Designing a minibinder for an IclR family regulator

The target is an IclR family transcriptional regulator from Actinomycetes, possibly a single domain of it.

Target sequence: MLSPRGPGLRVAAMPYLEDLYEVTHQHVLLAIRDGAEAVLVERISGHSAVEVMYNIGGRLPLLTTGVGRVLLAHSDSQFQEKTVQHAEDPELRTDLANIRRQGVCIYRPGPPWPLVSVAAPIYDHASAVNGALSIIVPEPPAQNPRHLVGAVRMAARGISRSMRNPG

Starting binder sequence: MSRERLRRILERLQEIYEEFQRERRRTGDSSRALSSFLLRAAFLFSRNIESSDYSRFVSELDAIDDDDDNAVDFIESFFERLERRIRR

Here is the predicted structure of the unmutated complex.
């Protein structure tokens, strides 16, 4: 059984991240939750006008990244409630509920970050979410970002299944 | 979407499916091969199929069971449904 944290997840995920890059040619990110932040576990840099400034091992905010919002949406209710109460964002609670319901996050941080993130949860053997994966594309995107949802979700599902059934 | 475009999409999808079958046989890892197929199929449809058809496809992919035999049956049934649309 592979750990959802660190090297186990990275090894299990890599073929699916490569598949996703191969078909989309966009930036691909893999992150795990570490307390109140996410940690970037892997990235594949695409041929996109937008730059991804996070380095492997670097920390990503939960509120202003797609992978972060996926991780937050699946965190315990006490942590979510504290985070919502402190984040002066009246739509955050609704956004998190939508992420849980839809199994995907499409997030636009807005100026000055000209990007759109499409992110999905990765489930471990106990059906807990401690990892998330995303594609990053430029804003405005060449195609409707909803069109990336299927590929991102299928990659995340493949990783989750690999975590449940390690070789 | 025109019938000609749908026919070309079906041909491309069949090529991806044949690669999936070859990979299953070569490696014995049906789960990995299936996941690669589903990812590639979802992307192919997202770039080439109108919104309502794409939404139906994504919904059907979400319904795929962890059981590899069910997934193969789903894929073959999905191909049959697409072919019926083309023959109209």
């Amino acid at each position: 059984m592979l750990s959802p944290r660190g090297p186990g997840l990275r090894v299990a995920a890599m073929p699916y991240l490569e598949d996703l890059y191969e078909v989309t040619h966009q930036h691909v990110l893999l992150a795990i939750r570490d307390g109140a932040e996410a940690v970037l576990v892997e990235r594949i840099s695409g041929h996109s006008a937008v730059e991804v400034m996070y380095n492997i091992g670097g920390r990503l905010p939960l509120l202003t990244t797609g992978v972060g919002r996926v991780l937050l949406a699946h965190s315990d209710s006490q942590f979510q409630e504290k985070t919502v109460q402190h984040a002066e964002d009246p739509e955050l609670r609704t956004d998190l509920a939508n992420i849980r319901r839809q199994g995907v996050c499409i997030y636009r941080p807005g100026p000055p970050w000209p990007l759109v993130s499409v992110a999905a949860p990765i489930y471990d053997h106990a059906s807990a979410v401690n990892g998330a994966l995303s594609i990053i594309v430029p804003e405005p995107p060449a195609q409707n970002p909803r069109h990336l949802v299927g590929a991102v979700r299928m990659a995340a599902r493949g990783i989750s299944r690999s975590m449940r059934n390690p070789g | 979407m025109s019938r000609e475009r749908l026919r070309r999409i079906l041909e491309r999808l069949q090529e991806i499916y044949e690669e999936f079958q070859r990979e299953r046989r070569r490696t014995g890892d049906s789960s990995r091969a299936l996941s690669s197929f589903l990812l590639r199929a979802a992307f192919l449809f997202s770039r080439n199929i109108e919104s309502s058809d794409y939404s139906r496809f994504v919904s059907e992919l979400d319904a795929i069971d962890d059981d590899d035999d069910n997934a193969v049956d789903f894929i073959e049934s999905f191909f049959e449904r697409l072919e019926r649309r083309i023959r109209r």

Every structure and binding effect described here is predicted by computation, not measured.

Problem: The binder's R32, on helix 2, lies against target P15 and Y16, hydrogen bonds to the P15 backbone and forms a salt bridge with D19. Binder L39 nestles among target D19, L20, V23, A151 and A155. What does R32→L/L39→H do?

Solution: It is expected to hurt badly, and the starting sequence remains the working design. The variant finds no reliable position on the target. Losing a salt bridge and putting a polar ring among mostly nonpolar neighbors could both contribute.

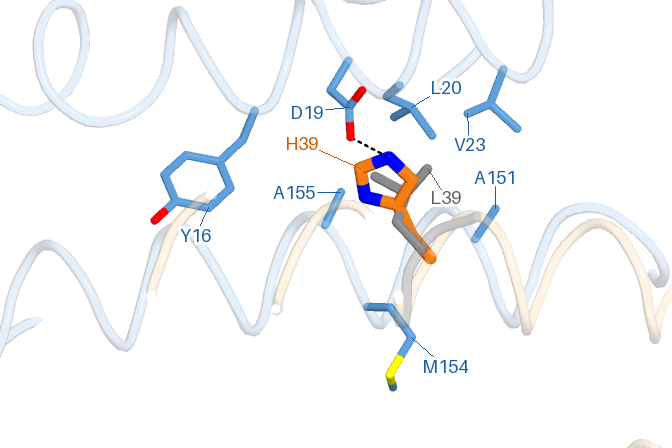
L39→H near target L20, V23 and A151, with the old side chain gray, the new one orange and target residues blue. In every panel, a dashed line is a polar contact in that particular model; the discussion ignores those that don't recur across predictions.

Problem: On the binder's helix 2, S36 hydrogen bonds to target D19, and L38 touches target M154. How does S36→D/L38→F fare?

Solution: This variant is far inferior by the score, and its placement is uncertain. The new aspartate probably repels target D19, though the bulkier residue at 38 may share the blame.

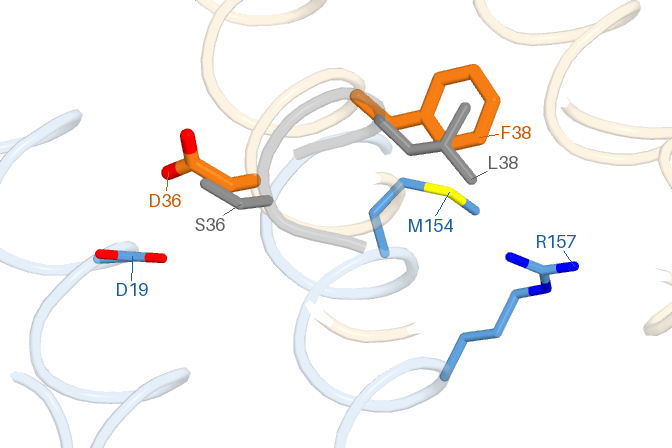
S36→D/L38→F with target D19, M154 and R157.

Problem: What if L38→I/L39→K changes both the binder's contact with target M154 and its leucine in the pocket beside target L20 and A151?

Solution: The result is expected to be a much weaker binder. No dependable complex emerges, plausibly because burying lysine's charge in a largely nonpolar pocket is costly.

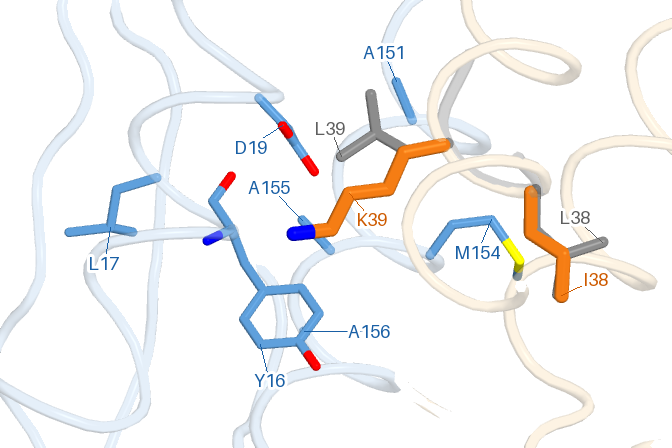
L38→I/L39→K laid onto the earlier design's pose, near target Y16, D19, A151 and M154.

Problem: Can the same two leucines, one against target M154 and one in the pocket, take the uncharged replacements L38→Y/L39→M?

Solution: The pair is expected to hurt. Tyrosine still touches target M154, while methionine keeps target D19, L20 and A151 but misses V23 and A155. A poorer fit in the pocket may outweigh new contacts elsewhere with target L148 and R161.

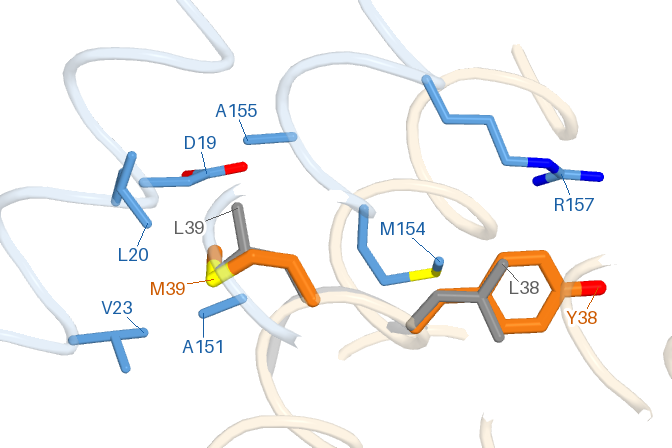
L38→Y/L39→M among target L20, V23, A151, M154 and A155.

Problem: The binder's loop residue D66 forms salt bridges with target R161 and R164, while its L39 fills the pocket. What comes of L39→K/D66→L?

Solution: It is far inferior by the score, with no trustworthy binding arrangement. Lysine in the pocket is again a suspect, now joined by the removal of an acid facing two arginines.

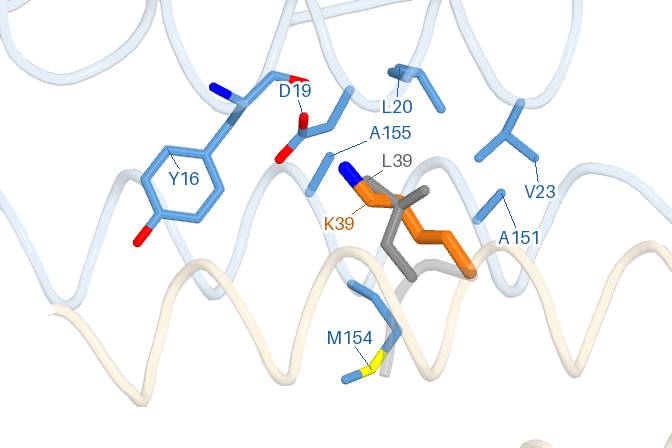
L39→K surrounded by target D19, L20, V23, A151 and A155.

Problem: Binder A42, on helix 2, rests on target G150. Binder D62, on helix 3, pairs with the charges of target R153 and R157 and makes a backbone hydrogen bond to the latter. What is the effect of A42→L/D62→T?

Solution: It is expected to help, and both replacements enter the working design. Leucine reaches target M154 as well as G150, threonine only grazes the target, and binder D66 picks up a salt bridge to target R157. Glycine has no side chain, so the leucine may be filling spare room above it, although neither replacement is tested alone.

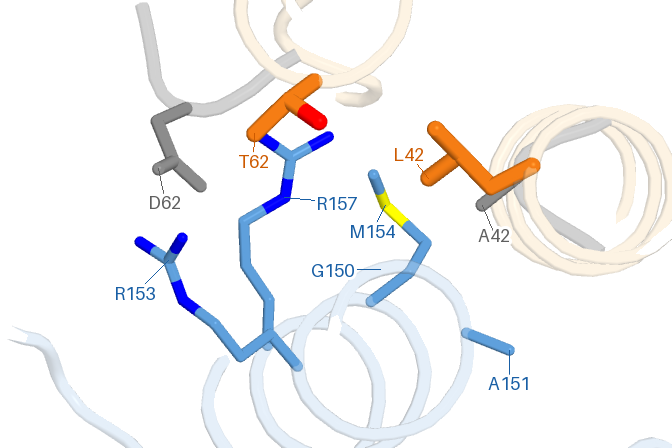
A42→L/D62→T facing target G150, R153, M154 and R157.

Problem: Binder T62 only skims target R153, M154 and R157, and binder F78, on helix 4, has no lasting target contact. How does T62→F/F78→V compare?

Solution: The variant is expected to be a stronger binder and becomes the working design. The new ring settles against all three target residues, while position 78 stays out of contact. Binder S51 and Y54 gain hydrogen bonds at target H147, and Y54 another at G150, though the binder gives up contacts from I64 and D67. Methionine and the carbon stems of arginines probably make a good bed for an aromatic ring.

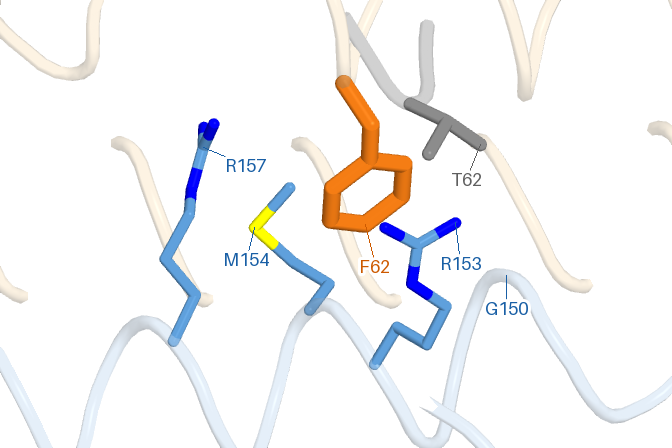
T62→F with target R153, M154 and R157, the old binder laid onto the new pose.

Problem: Binder L38 touches target M154, V58 on the binder's helix 3 covers target G150, and binder D66 pairs with target R157, R161 and R164. What happens with L38→Y/V58→N/D66→E?

Solution: Together they are expected to hurt greatly. Tyrosine keeps its contact, but asparagine hardly reaches target G150 and glutamate pairs only with R161. The acid's length may matter as well as its charge, though three simultaneous changes leave the cause open.

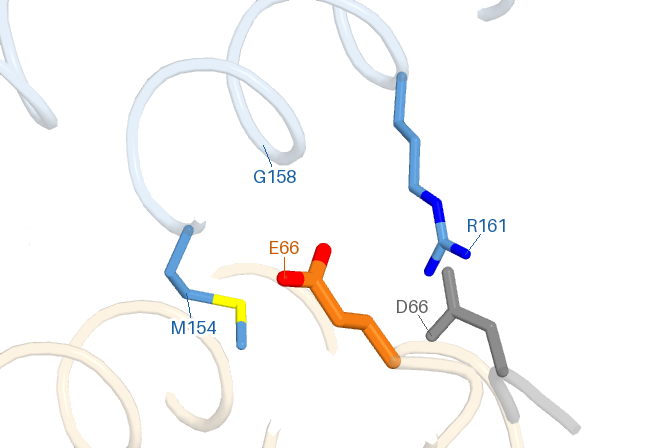
D66→E near target M154, G158 and R161, the old binder laid onto the new pose.

Problem: On helix 2, binder S35 lies against target Y16, and binder L42 spans target G150 and M154. Where does S35→I/L42→A lead?

Solution: This variant is inferior by the score. Isoleucine adds contacts with target M154 and G158, but alanine reaches only G150, and binder D66 loses its salt bridge to target R164. The extra packing at 35 apparently does not offset the losses.

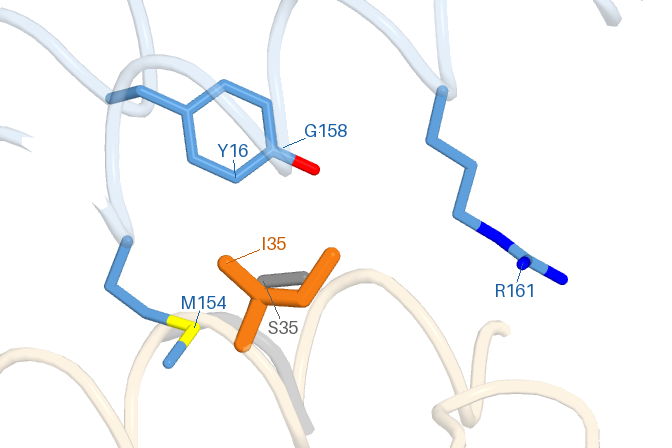
S35→I beside target Y16, M154, G158 and R161.

Problem: Binder F43, on helix 2, sits against target V23, T24 and L148, and binder S51, on helix 3, hydrogen bonds to target H147. What does F43→Y/S51→E bring?

Solution: It is superior by the score, so the working design takes both replacements. Tyrosine preserves the ring's packing and adds a hydrogen bond to target Q143, while glutamate keeps the bond to H147. Binder V58 slips off target G150. The gain may come from offering polar groups to the polar rim of the site without giving up the ring.

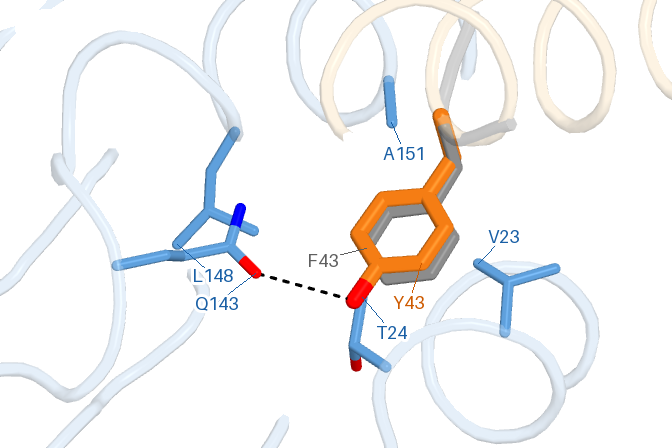
F43→Y with target V23, T24, Q143 and L148.

Problem: R47, on the binder's helix 2, hydrogen bonds to target Q143. Binder R24, on helix 1, and I49, in a loop, make no persistent target contact. How does R24→A/R47→S/I49→L turn out?

Solution: The trio is expected to help and is carried forward. Serine only brushes target Q143, and the other two remain out of contact. Binder Y54 gains a hydrogen bond to the target's R146 backbone and binder V58 returns to target G150, while binder L42 loses target M154. Helix 3 may be seated better, but the replaced residues' own contacts do not explain the gain.

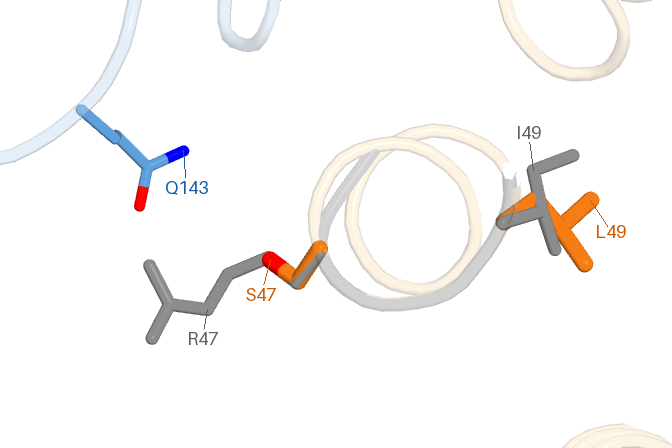
R47→S/I49→L near target Q143.

Problem: Binder L39 now touches target D19, L20, A151, M154 and A155, whereas the binder's terminal R88 has no regular partner on the target. Does L39→I/R88→S make a difference?

Solution: The variant is about level by the score, and the working design stays. Isoleucine holds target D19, M154 and A155 but loses L20 and A151. The pocket seems to tolerate another nonpolar side chain of leucine's size.

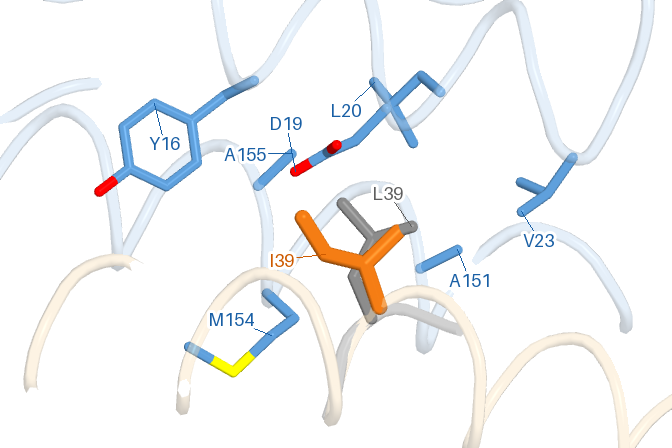
L39→I among target D19, L20, A151, M154 and A155.

Problem: With binder L39 in the pocket and binder Y43 against target V23, T24 and L148, what follows from L39→F/Y43→S?

Solution: This is expected to be a far weaker binder. Phenylalanine keeps the pocket contacts and adds target V23, but serine abandons the tyrosine's patch and merely grazes target H147. Binder S36 and R40 also lose their polar links to target D19, and R40 its salt bridge to target E22. The missing ring at 43 is a likely cause, and extra bulk at 39 may also displace the helix.

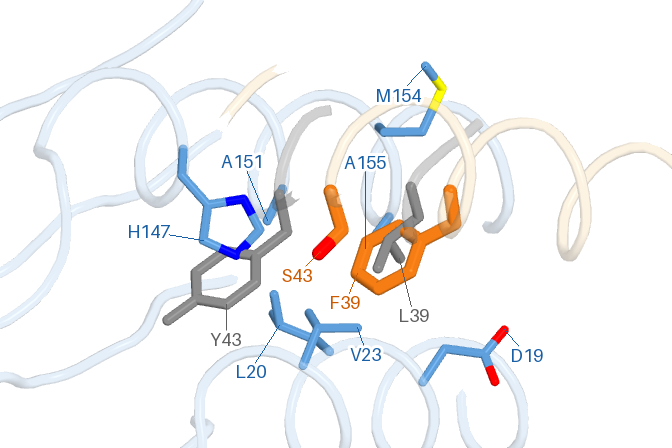
L39→F/Y43→S with target D19, V23, H147 and M154.

Problem: Binder V58 covers target G150, while E80, on the binder's helix 4, makes no sustained target contact. What about V58→S/E80→R?

Solution: The change is expected to hurt. Neither new residue holds on to the target, and binder Y54 loses its hydrogen bonds to the backbone of target R146, H147 and G150. Valine's packing may help keep that tyrosine in place.

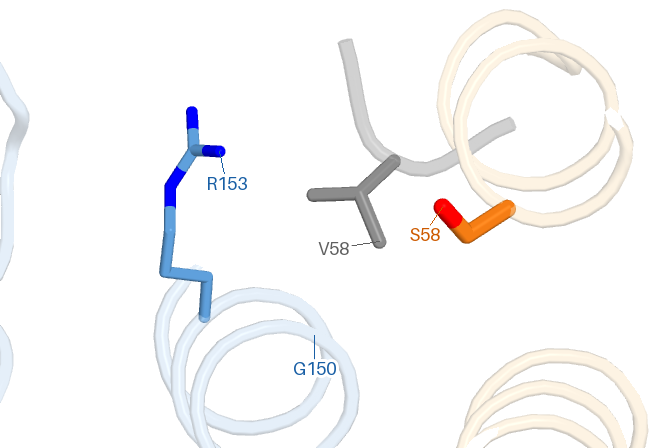
V58→S near target G150 and R153.

Problem: Binder Y54, on helix 3, leans on target H147 and bonds to the backbone of R146, H147 and G150. Binder D66 pairs with target R157, R161 and R164, and binder D68, on helix 4, with target R161. How does Y54→L/D66→W/D68→E perform?

Solution: By the score it is far inferior. Leucine and glutamate make no stable target contact, and tryptophan only skims target M154, R157 and R161. Removing hydrogen bonds at one end of the interface and salt bridges at the other probably accounts for the drop.

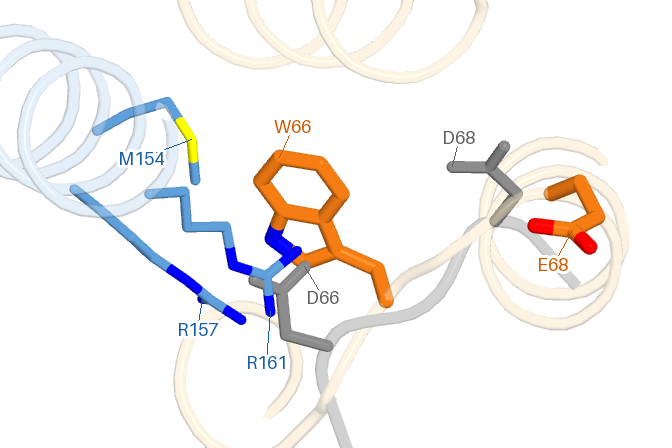
D66→W/D68→E with target M154, R157 and R161, the old binder laid onto the new pose.

Problem: Binder F20, on helix 1, and the terminal R88 lack consistent target contacts, while binder L39 occupies the pocket. What does F20→Y/L39→I/R88→S do?

Solution: It is expected neither to help nor to hurt appreciably, and is not kept. Isoleucine again touches target D19, M154 and A155. The added tyrosine stays off the interface, which probably explains why the outcome resembles that of L39→I/R88→S.

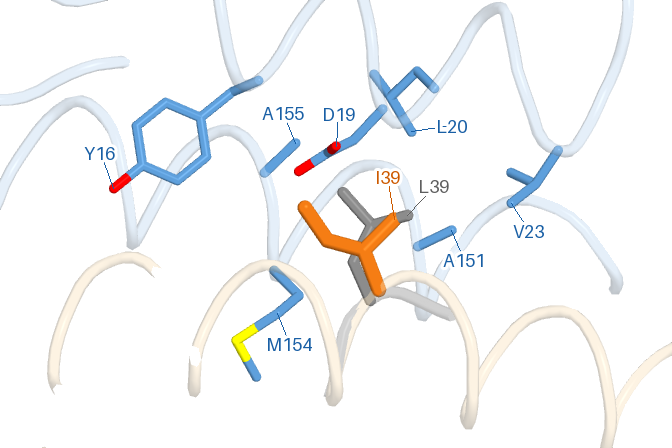
L39→I beside target Y16, D19, M154 and A155.

Problem: Neither I9 nor Q14, both on the binder's helix 1, engages the target in a lasting way. What is the effect of I9→V/Q14→E?

Solution: Predicted binding is essentially unchanged, as is the working design. The new residues also stay clear of the target, so they presumably have little influence on it.

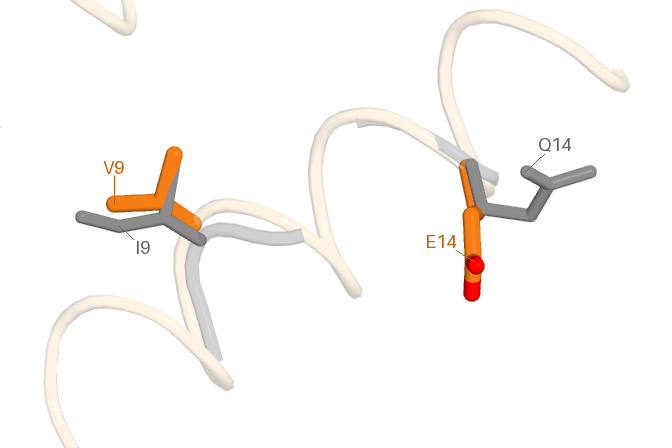
I9→V/Q14→E, with no target residue close enough to draw.

The best design overall carries R24→A/A42→L/F43→Y/R47→S/I49→L/S51→E/D62→F/F78→V. It is expected to be a much stronger binder than the start, and its interface is predicted with confidence.

Final binder sequence: MSRERLRRILERLQEIYEEFQREARRTGDSSRALSSFLLRALYLFSSNLEESDYSRFVSELFAIDDDDDNAVDFIESVFERLERRIRR

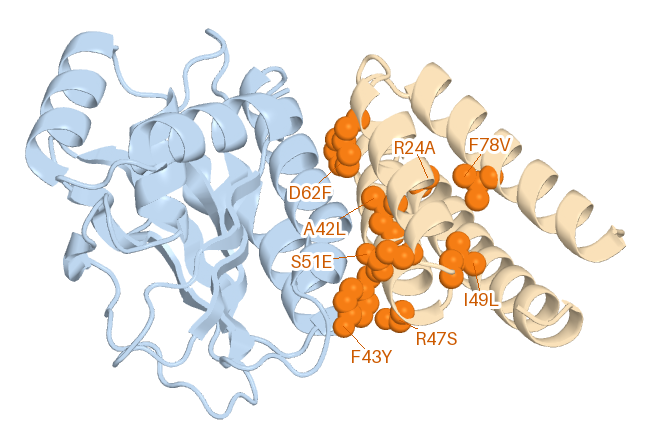
The final complex, with the target pale blue, the binder pale orange and side chains that differ from the start as orange spheres.

On the binder's helix 2, the predictions favor a nonpolar center: leucine or isoleucine at 39 in the pocket, leucine at 42 over target G150, and an aromatic ring at 43 against target V23, T24 and L148. Alongside, they favor keeping binder R32, S36 and R40 as positive or hydrogen-bonding partners for target D19, with R40 also reaching target E22.

On helix 3, the favored binder has glutamate at 51 for target R146 and H147, tyrosine at 54 to bond with the target backbone, valine at 58 over target G150, and phenylalanine at 62 across target R153, M154 and R157. Aspartates at binder positions 66 and 68 then meet the target's cluster of R157, R161 and R164.

Because replacements are tested in groups, the warnings are inferences. The predictions disfavor a charged or polar residue at binder position 39, an acid next to target D19, small polar residues at binder positions 43 and 58, and giving up the binder's Y54 or D66.